The target is a DUF3024 domain-containing protein from Vibrio, possibly just one domain of it, and the binder is a nanobody. All structures and binding outcomes here are computed estimates, and none has been measured.

The target's sequence is MAFSEFECARYLKMMEQCVEAIRPPQAIRAQIDFVAEIDNQSLMLYELSSSFSRDGSTQRYPVAKITYVKTKKHWVLYGMRASGKWMKHSTHTLLELAIGTLQADPDSNFFG

The starting nanobody's sequence is QVQLQESGGGLVQAGGSLRLSCAASGRIFSLYLMGWYRQAPGKERELVATIYGGGRTGYADSVRGRFTIARDNAKNTVYLQMNSLNPEDTAVYYCNAFRIDAAAGRTWLYWGQGTQVTVSS

The two are predicted to dock like this:
Amino acid sequence: MAFSEFECARYLKMMEQCVEAIRPPQAIRAQIDFVAEIDNQSLMLYELSSSFSRDGSTQRYPVAKITYVKTKKHWVLYGMRASGKWMKHSTHTLLELAIGTLQADPDSNFFG
Amino acid sequence: QVQLQESGGGLVQAGGSLRLSCAASGRIFSLYLMGWYRQAPGKERELVATIYGGGRTGYADSVRGRFTIARDNAKNTVYLQMNSLNPEDTAVYYCNAFRIDAAAGRTWLYWGQGTQVTVSS
Repeated sequence: MAFSEFECARYLKMMEQCVEAIRPPQAIRAQIDFVAEIDNQSLMLYELSSSFSRDGSTQRYPVAKITYVKTKKHWVLYGMRASGKWMKHSTHTLLELAIGTLQADPDSNFFG
Repeated sequence: QVQLQESGGGLVQAGGSLRLSCAASGRIFSLYLMGWYRQAPGKERELVATIYGGGRTGYADSVRGRFTIARDNAKNTVYLQMNSLNPEDTAVYYCNAFRIDAAAGRTWLYWGQGTQVTVSS
């Protein structure tokens, strides 16, 4: 079920490169920033804001996830809707293609 | 290209109110994350409030409950209503606009020129 240690390191590094491409300048990272992490069979992208918590903690808002479906051997890219529900965006045979689609943000589905 | 112009600053007595405006020119305003920062003499510029394109808002602890950020996408304007002002709120207030343009592979960040708010005791 879970990714191997080698897979986790590789996938996270690929996703972190995507994060760096969309990261805001240092001066406004208190207002908005981004972080990637692995959660089970998914690569998660979160928007961060530390300025909005009542206790000073960083608030995390899901933006996107890329889930590996082992039985079908493919990756599914999801976006977070304003409703708070995950919406399937696209399916890809390679993780690189899913990340590339997320970064290209077609029709402003992820960062709008 | 987006240009931002703040207005509404001035001198006000402690306990008073002011409403700042930030008028944006240029492209689709609704795609931008908007914010207000302030900078007092000798201090670093600090985030005061922000509002996302979808209307979600956030506030620094020092202003929560006293300040309200709002946006009017039809007028390409963001507002900061400041109530219960105290001398510690004295600063130059700046608005900003930030957008990820993923199709172009870049980010955009614009700042206004600032408006002075002075709160006397």

Numbering runs sequentially along each chain, without an antibody scheme. The target's site offers a greasy surface that includes Ile22, Pro24, Pro25, Ile28, Ile32, Phe34, Phe52 and Phe111, alongside polar Gln31 and charged Glu47 and Arg54. Each step makes substitutions in the parent, the best design so far, and is compared with it.

Is R56N, in CDR2, a good idea or a bad idea for binding? A bad idea, as predicted affinity drops. The binder's Arg56 forms a salt bridge with target Glu47 and rests against target Tyr61, whereas asparagine only grazes Tyr61. It probably lacks both the reach and the charge for this job.

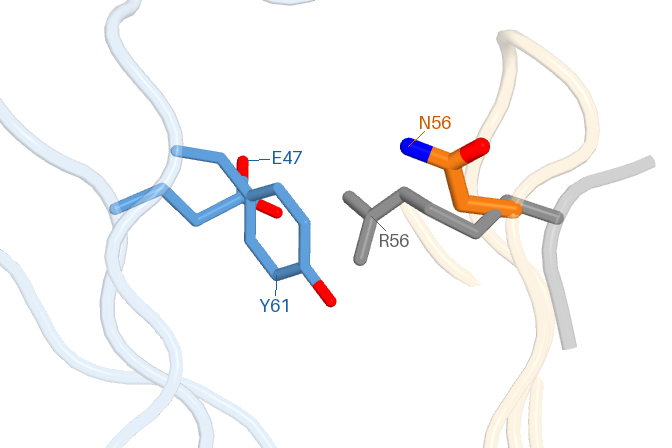
R56N beside target Glu47 and Tyr61, with the old side chain gray, the new one orange and target residues blue. The close-ups each come from a single predicted structure, whose polar contacts are dashed; the description keeps to bonds found in a majority of the models.

What would you expect Y52G in CDR2 and I100P in CDR3 to do together? Probably nothing, by the prediction, so the parent stays. Glycine gives up the binder tyrosine's hydrogen bonds to the target's Gln31 backbone and Glu47, while proline keeps isoleucine's contacts with target Ile22, Phe34 and Phe111. Binder Arg64 also meets the like-charged target Arg54. The contacts leave unclear why losing the tyrosine costs so little.

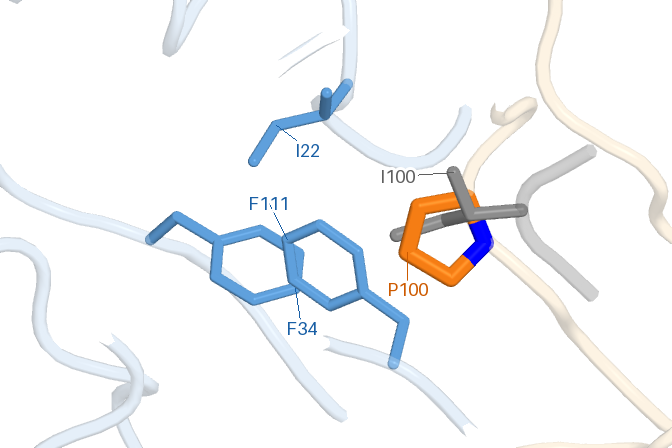
I100P with target Ile22, Phe34 and Phe111.

Is the variant with G58S in CDR2 and L109N in CDR3 an upgrade or a downgrade? A large predicted downgrade, with no reliable model of the complex. In the parent, Gly58 skims target Phe52, and Leu109 lies against target Pro25 and Ile28. A polar amide may suit that greasy patch poorly, but either substitution could be responsible.

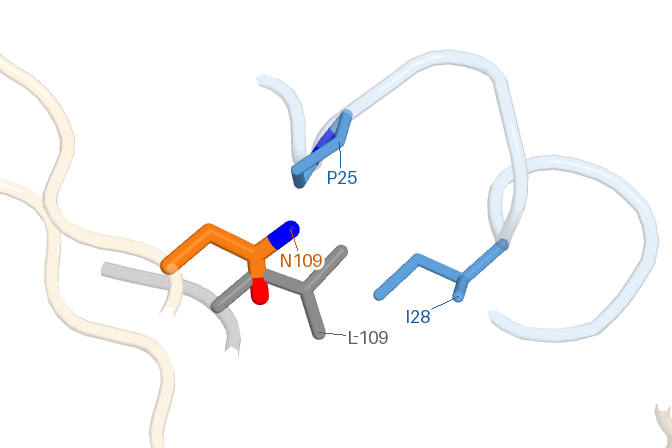
L109N with target Pro25 and Ile28.

How about F98M with I100L, both in CDR3: good idea or bad? Bad, since modelled binding weakens. The binder's Phe98 covers target Pro24, Ile28 and Ile32, but methionine keeps only Ile32. Leucine holds target Phe34 and Phe111 yet lets go of Ile22. Binder Leu33 and Thr50 also leave target Gln31. These losses seem to outweigh new contacts from binder Tyr32, though neither substitution can be singled out.

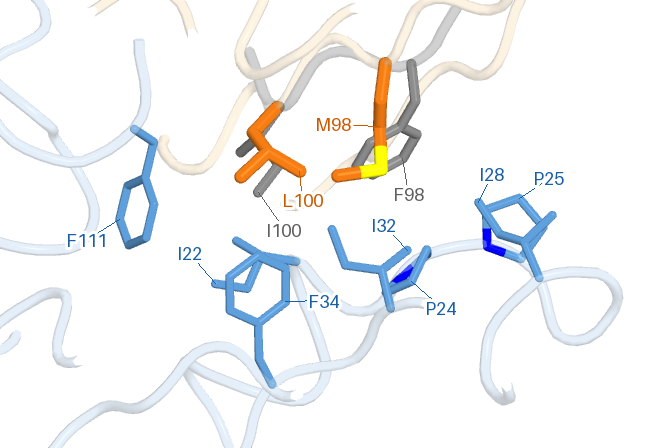
F98M and I100L among target Ile22, Pro24, Ile28, Ile32, Phe34 and Phe111.

What might T107W, in CDR3, do to the strength of binding? Little or nothing is predicted, and the parent stands. The binder's threonine sits against target Ile22, while tryptophan lies on target Pro25 and hydrogen-bonds to the Arg23 backbone. This looks like an even trade, with no reward for the extra bulk.

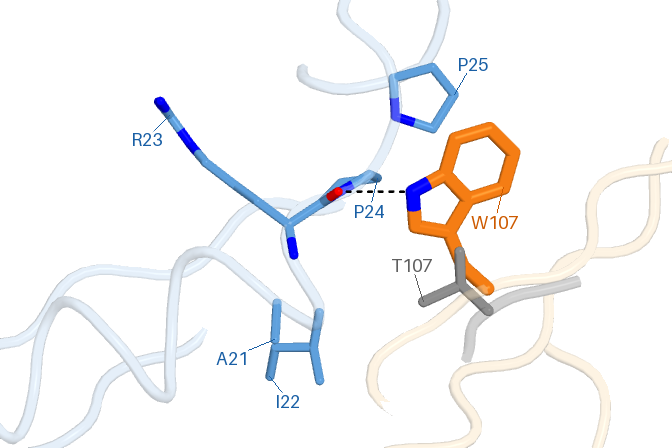
T107W along the target stretch from Ala21 to Pro25.

Would G35K, at the end of CDR1, be an upgrade or a downgrade? A severe downgrade in the prediction, which finds no trustworthy binding arrangement. The binder's Gly35 only brushes target Gln31. A long, charged lysine probably has no room here and may crowd either the target or the nanobody's own side chains.

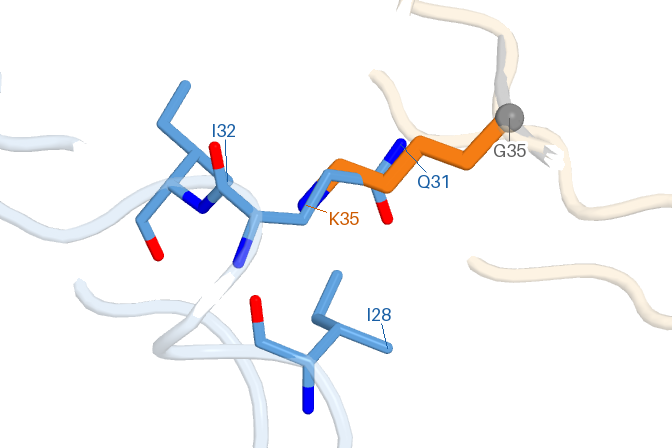
G35K laid onto the parent's pose, near target Ile28, Gln31 and Ile32.

Is it a good idea to pair Y52F in CDR2 with N96S in CDR3? No, computed affinity falls. Phenylalanine loses the binder tyrosine's hydrogen bonds to target Gln31 and Glu47, and the shorter serine loses asparagine's bond to Gln31. Weakening both polar contacts at once may be the cost. Since the earlier glycine variant manages without Tyr52, its hydroxyl alone is an unconvincing explanation.

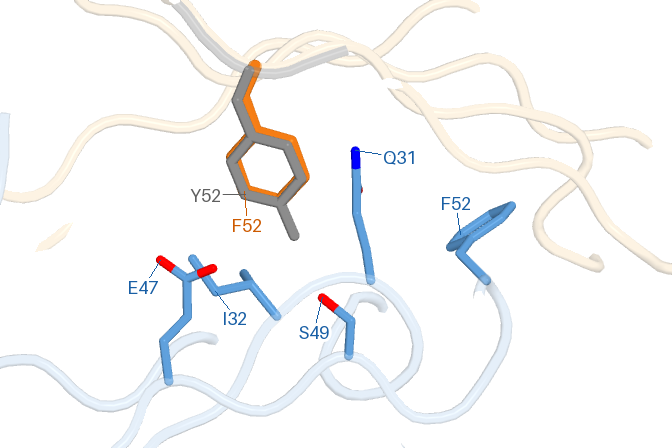
Y52F with target Gln31, Ile32, Glu47, Ser49 and Phe52.

What would you expect from F29S, in CDR1? Stronger binding is predicted, and this variant becomes the parent. Neither phenylalanine nor serine has a lasting contact with the target. However, nearby binder Tyr32 now packs against target Ile32 and Phe34 and hydrogen-bonds to Glu47. Removing the bulky ring may let the loop settle differently, which would make the benefit indirect.

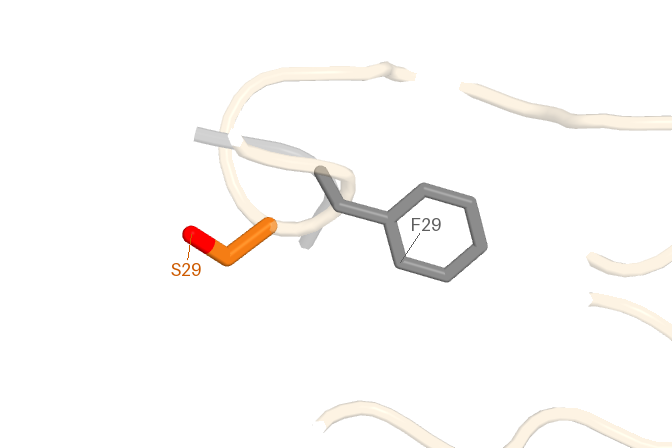
F29S with the old binder laid onto the new pose, and no target residue near enough to draw.

Do R56V in CDR2 and F98I in CDR3 make an upgrade or a downgrade? A steep downgrade, as modelled. Valine exchanges the binder's salt bridge to target Glu47 and contact with Tyr61 for a contact with target Ala82. Isoleucine meets target Ile32 instead of Pro24 and Ile28, and binder Leu33 and Leu47 lose contacts too. The missing salt bridge echoes R56N, though both substitutions may contribute.

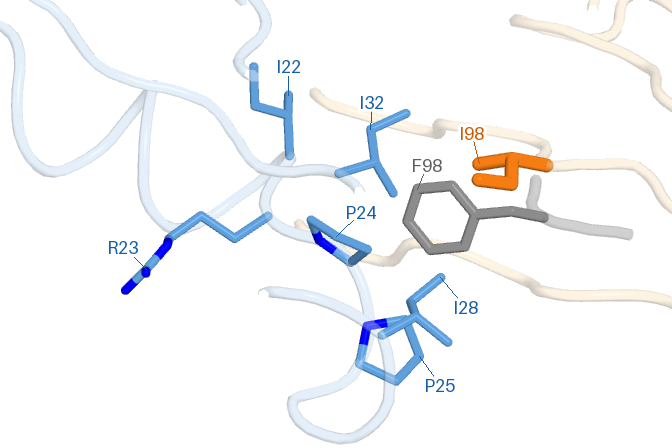
F98I among target Pro24, Pro25, Ile28 and Ile32.

Good idea or bad idea: G58I, in CDR2? Bad, with a drop in expected affinity. The binder's glycine skims target Phe52, and isoleucine manages only glancing contacts with target Glu47, Ser49 and Gln59. Meanwhile binder Leu33 and Tyr37 lose hold of target Gln31. The branched side chain seems to nudge the interface without finding a pocket of its own.

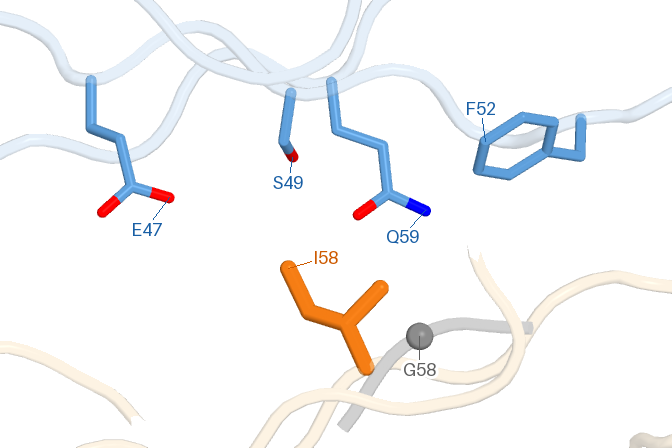
G58I near target Glu47, Ser49, Phe52 and Gln59.

What, if anything, would G53S in CDR2 do to binding? Predicted strength hardly moves, so the parent is kept. Where glycine has no regular partner, serine hydrogen-bonds to the backbone of target Gly112. Elsewhere, binder Asp61 loses its salt bridge with target Arg54, and the two effects may cancel.

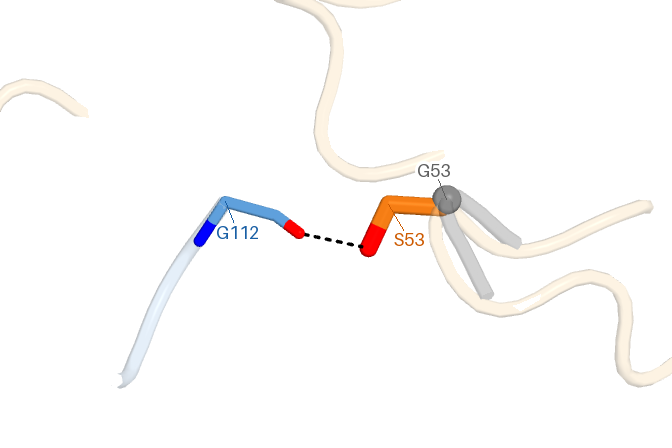
G53S beside target Gly112.

Is F98E, in CDR3, an upgrade or a downgrade? A major predicted downgrade, leaving no dependable model of the complex. In the parent, the binder's phenylalanine rests on target Pro24 and Ile28. Glutamate would have to shed water to sit among those nonpolar side chains, a likely reason for the result.

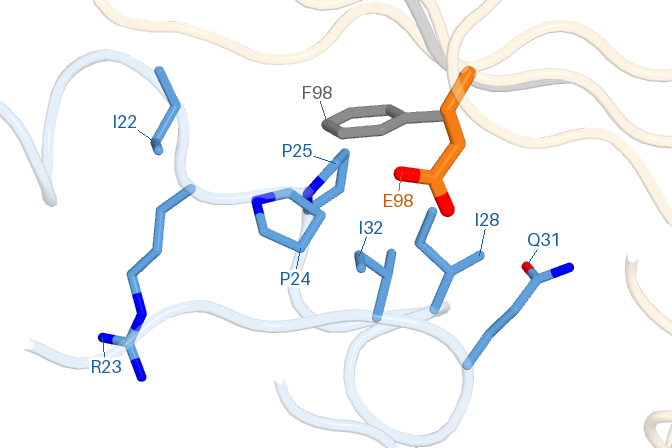
F98E laid onto the parent's pose, among target Pro24, Ile28, Gln31 and Ile32.

Would L33F in CDR1 with Y52Q in CDR2 be a good idea? Not by the prediction, which has binding decline. Phenylalanine adds target Ile28 to leucine's contacts with Gln31 and Ile32. Glutamine hydrogen-bonds to target Glu47 but gives up tyrosine's packing and its bond to the Gln31 backbone. Binder Thr50 and Asn96 also lose their bonds to Gln31, so the pair may disturb more than it adds.

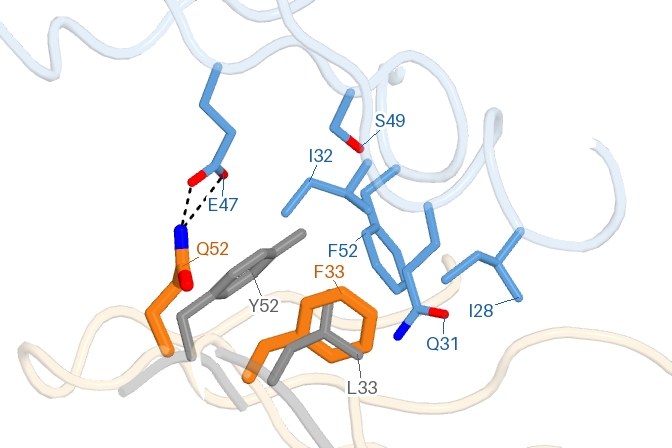
L33F and Y52Q with target Ile28, Gln31, Ile32, Glu47 and Phe52.

What would you expect when L33V in CDR1 accompanies F98E in CDR3? Much weaker predicted binding, and no credible placement on the target. Valine shortens a binder side chain that meets target Gln31 and Ile32, while glutamate again brings charge toward Pro24 and Ile28. F98E alone has a similar effect, so all we learn about valine is that it offers no rescue.

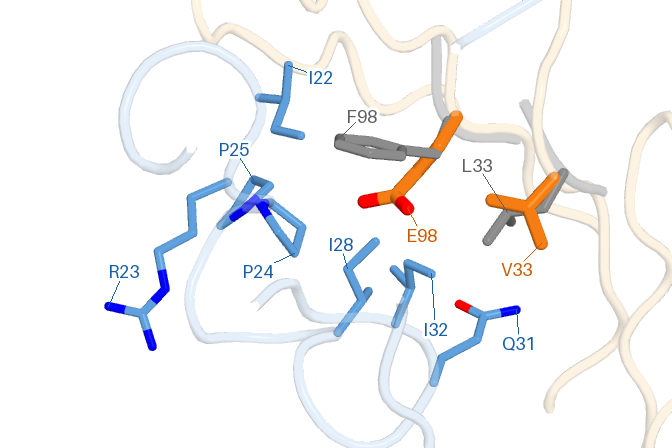
L33V and F98E laid onto the parent's pose, near target Pro24, Ile28, Gln31 and Ile32.

Is F98M with A103Q, both in CDR3, an upgrade or a downgrade? A predicted upgrade, and the new parent carries both along with F29S. Methionine moves the binder's contact from target Pro24 and Ile28 to Ile32. The new glutamine keeps alanine's backbone hydrogen bond with the target's own Gln103 but leaves target Ala104.

Elsewhere, binder Tyr52 bonds to target Glu47, binder Ala60 meets target Phe52, and binder Arg106 pairs backbones with target Ala21, while binder Leu33 leaves target Gln31 and Ile32. The gain may come from this wider resettling. F98M fares worse alongside I100L in the earlier parent, so context seems to matter, and neither substitution earns the credit alone.

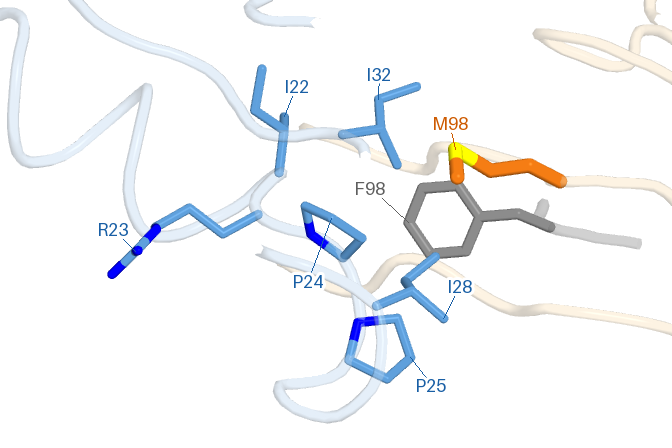
F98M among target Ile22, Pro24, Ile28 and Ile32.

Is L31I, in CDR1, a good idea or a bad one? A bad one, as modelled affinity slips. Both side chains merely graze target Phe111 and Gly112, and binder Ser29 even gains a hydrogen bond with target Ser108. The contacts do not explain the decline.

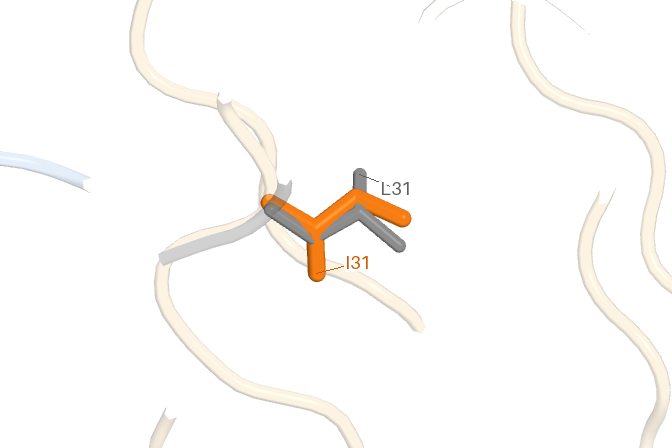
L31I, with no target residue close enough to be drawn.

What should Q103S, in CDR3, do to binding? Essentially nothing is predicted, and the parent keeps glutamine. Serine makes the same backbone hydrogen bond with target Gln103, as alanine also does. That suggests the main chain does the work at this binder position.

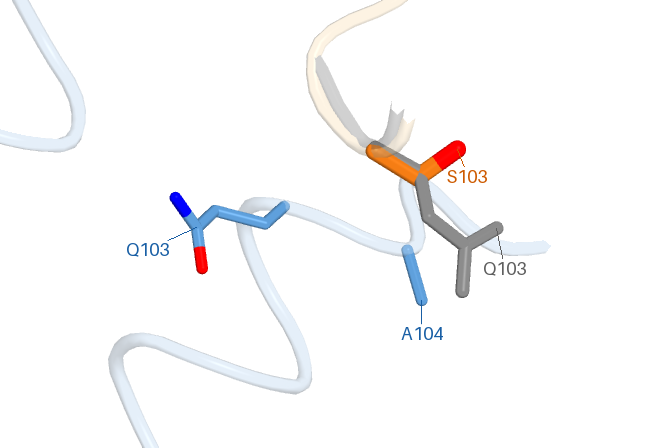
Q103S beside target Gln103 and Ala104.

Are A102G and T107P, together in CDR3, an upgrade or a downgrade? A large downgrade in computed binding. Glycine loses alanine's packing on target Gln103 and Phe111. Proline lies against target Ile22, Arg23 and Pro24 but, unable to donate a hydrogen bond, loses threonine's link to the Ile22 backbone. The backbone bond between binder Gln103 and target Gln103 also goes. Loosening one position while stiffening another may distort the loop, though their shares are unknown.

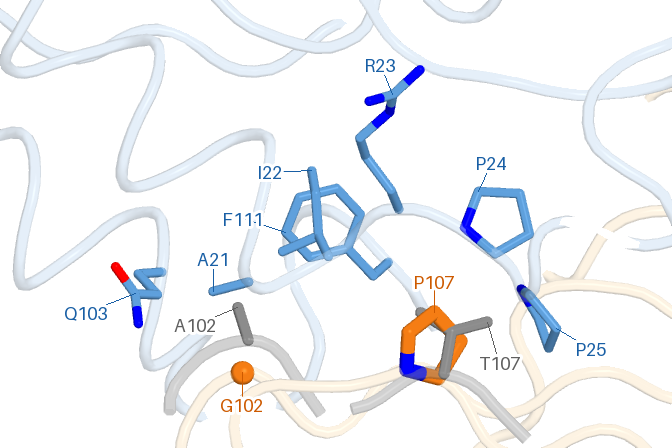
A102G and T107P with target Ile22, Arg23, Pro24, Gln103 and Phe111.

The best design overall carries F29S, F98M and A103Q. It is predicted to bind far better than the start, with a confidently modelled interface.

Its sequence is QVQLQESGGGLVQAGGSLRLSCAASGRISSLYLMGWYRQAPGKERELVATIYGGGRTGYADSVRGRFTIARDNAKNTVYLQMNSLNPEDTAVYYCNAMRIDAQAGRTWLYWGQGTQVTVSS

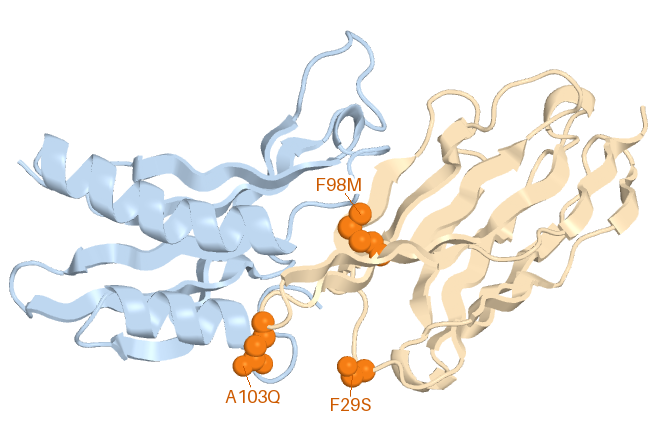
The whole final complex, with the target pale blue, the binder pale orange and side chains that differ from the start as orange spheres.

So what does this target want? The predictions favor a CDR3 that covers its greasy surface with nonpolar side chains. In the best design, binder Met98 meets target Ile32, Ile100 covers target Ile22, Phe34 and Phe111, Ala102 adds to Phe111, and Leu109 lies on target Pro25 and Ile28. Binder positions 103, 106 and 107 fasten the loop to the target's backbone, and 103 and 107 tolerate some side-chain variety.

At target Glu47, the predictions favor a long, positive side chain at binder position 56, supported by hydrogen bonds from binder Tyr32 and Tyr52. A small serine at binder position 29 appears to help Tyr32 engage. The framework contributes too, with binder Leu47 and Ala60 on target Phe52 and binder Asp61 paired with target Arg54. The starting contacts with target Gln31 appear dispensable once the interface resettles.

The predictions disfavor a negative charge at binder position 98, a shorter neutral residue at 56, bulky replacements for Gly35 or Gly58, isoleucine at 31, and glycine at 102 combined with proline at 107.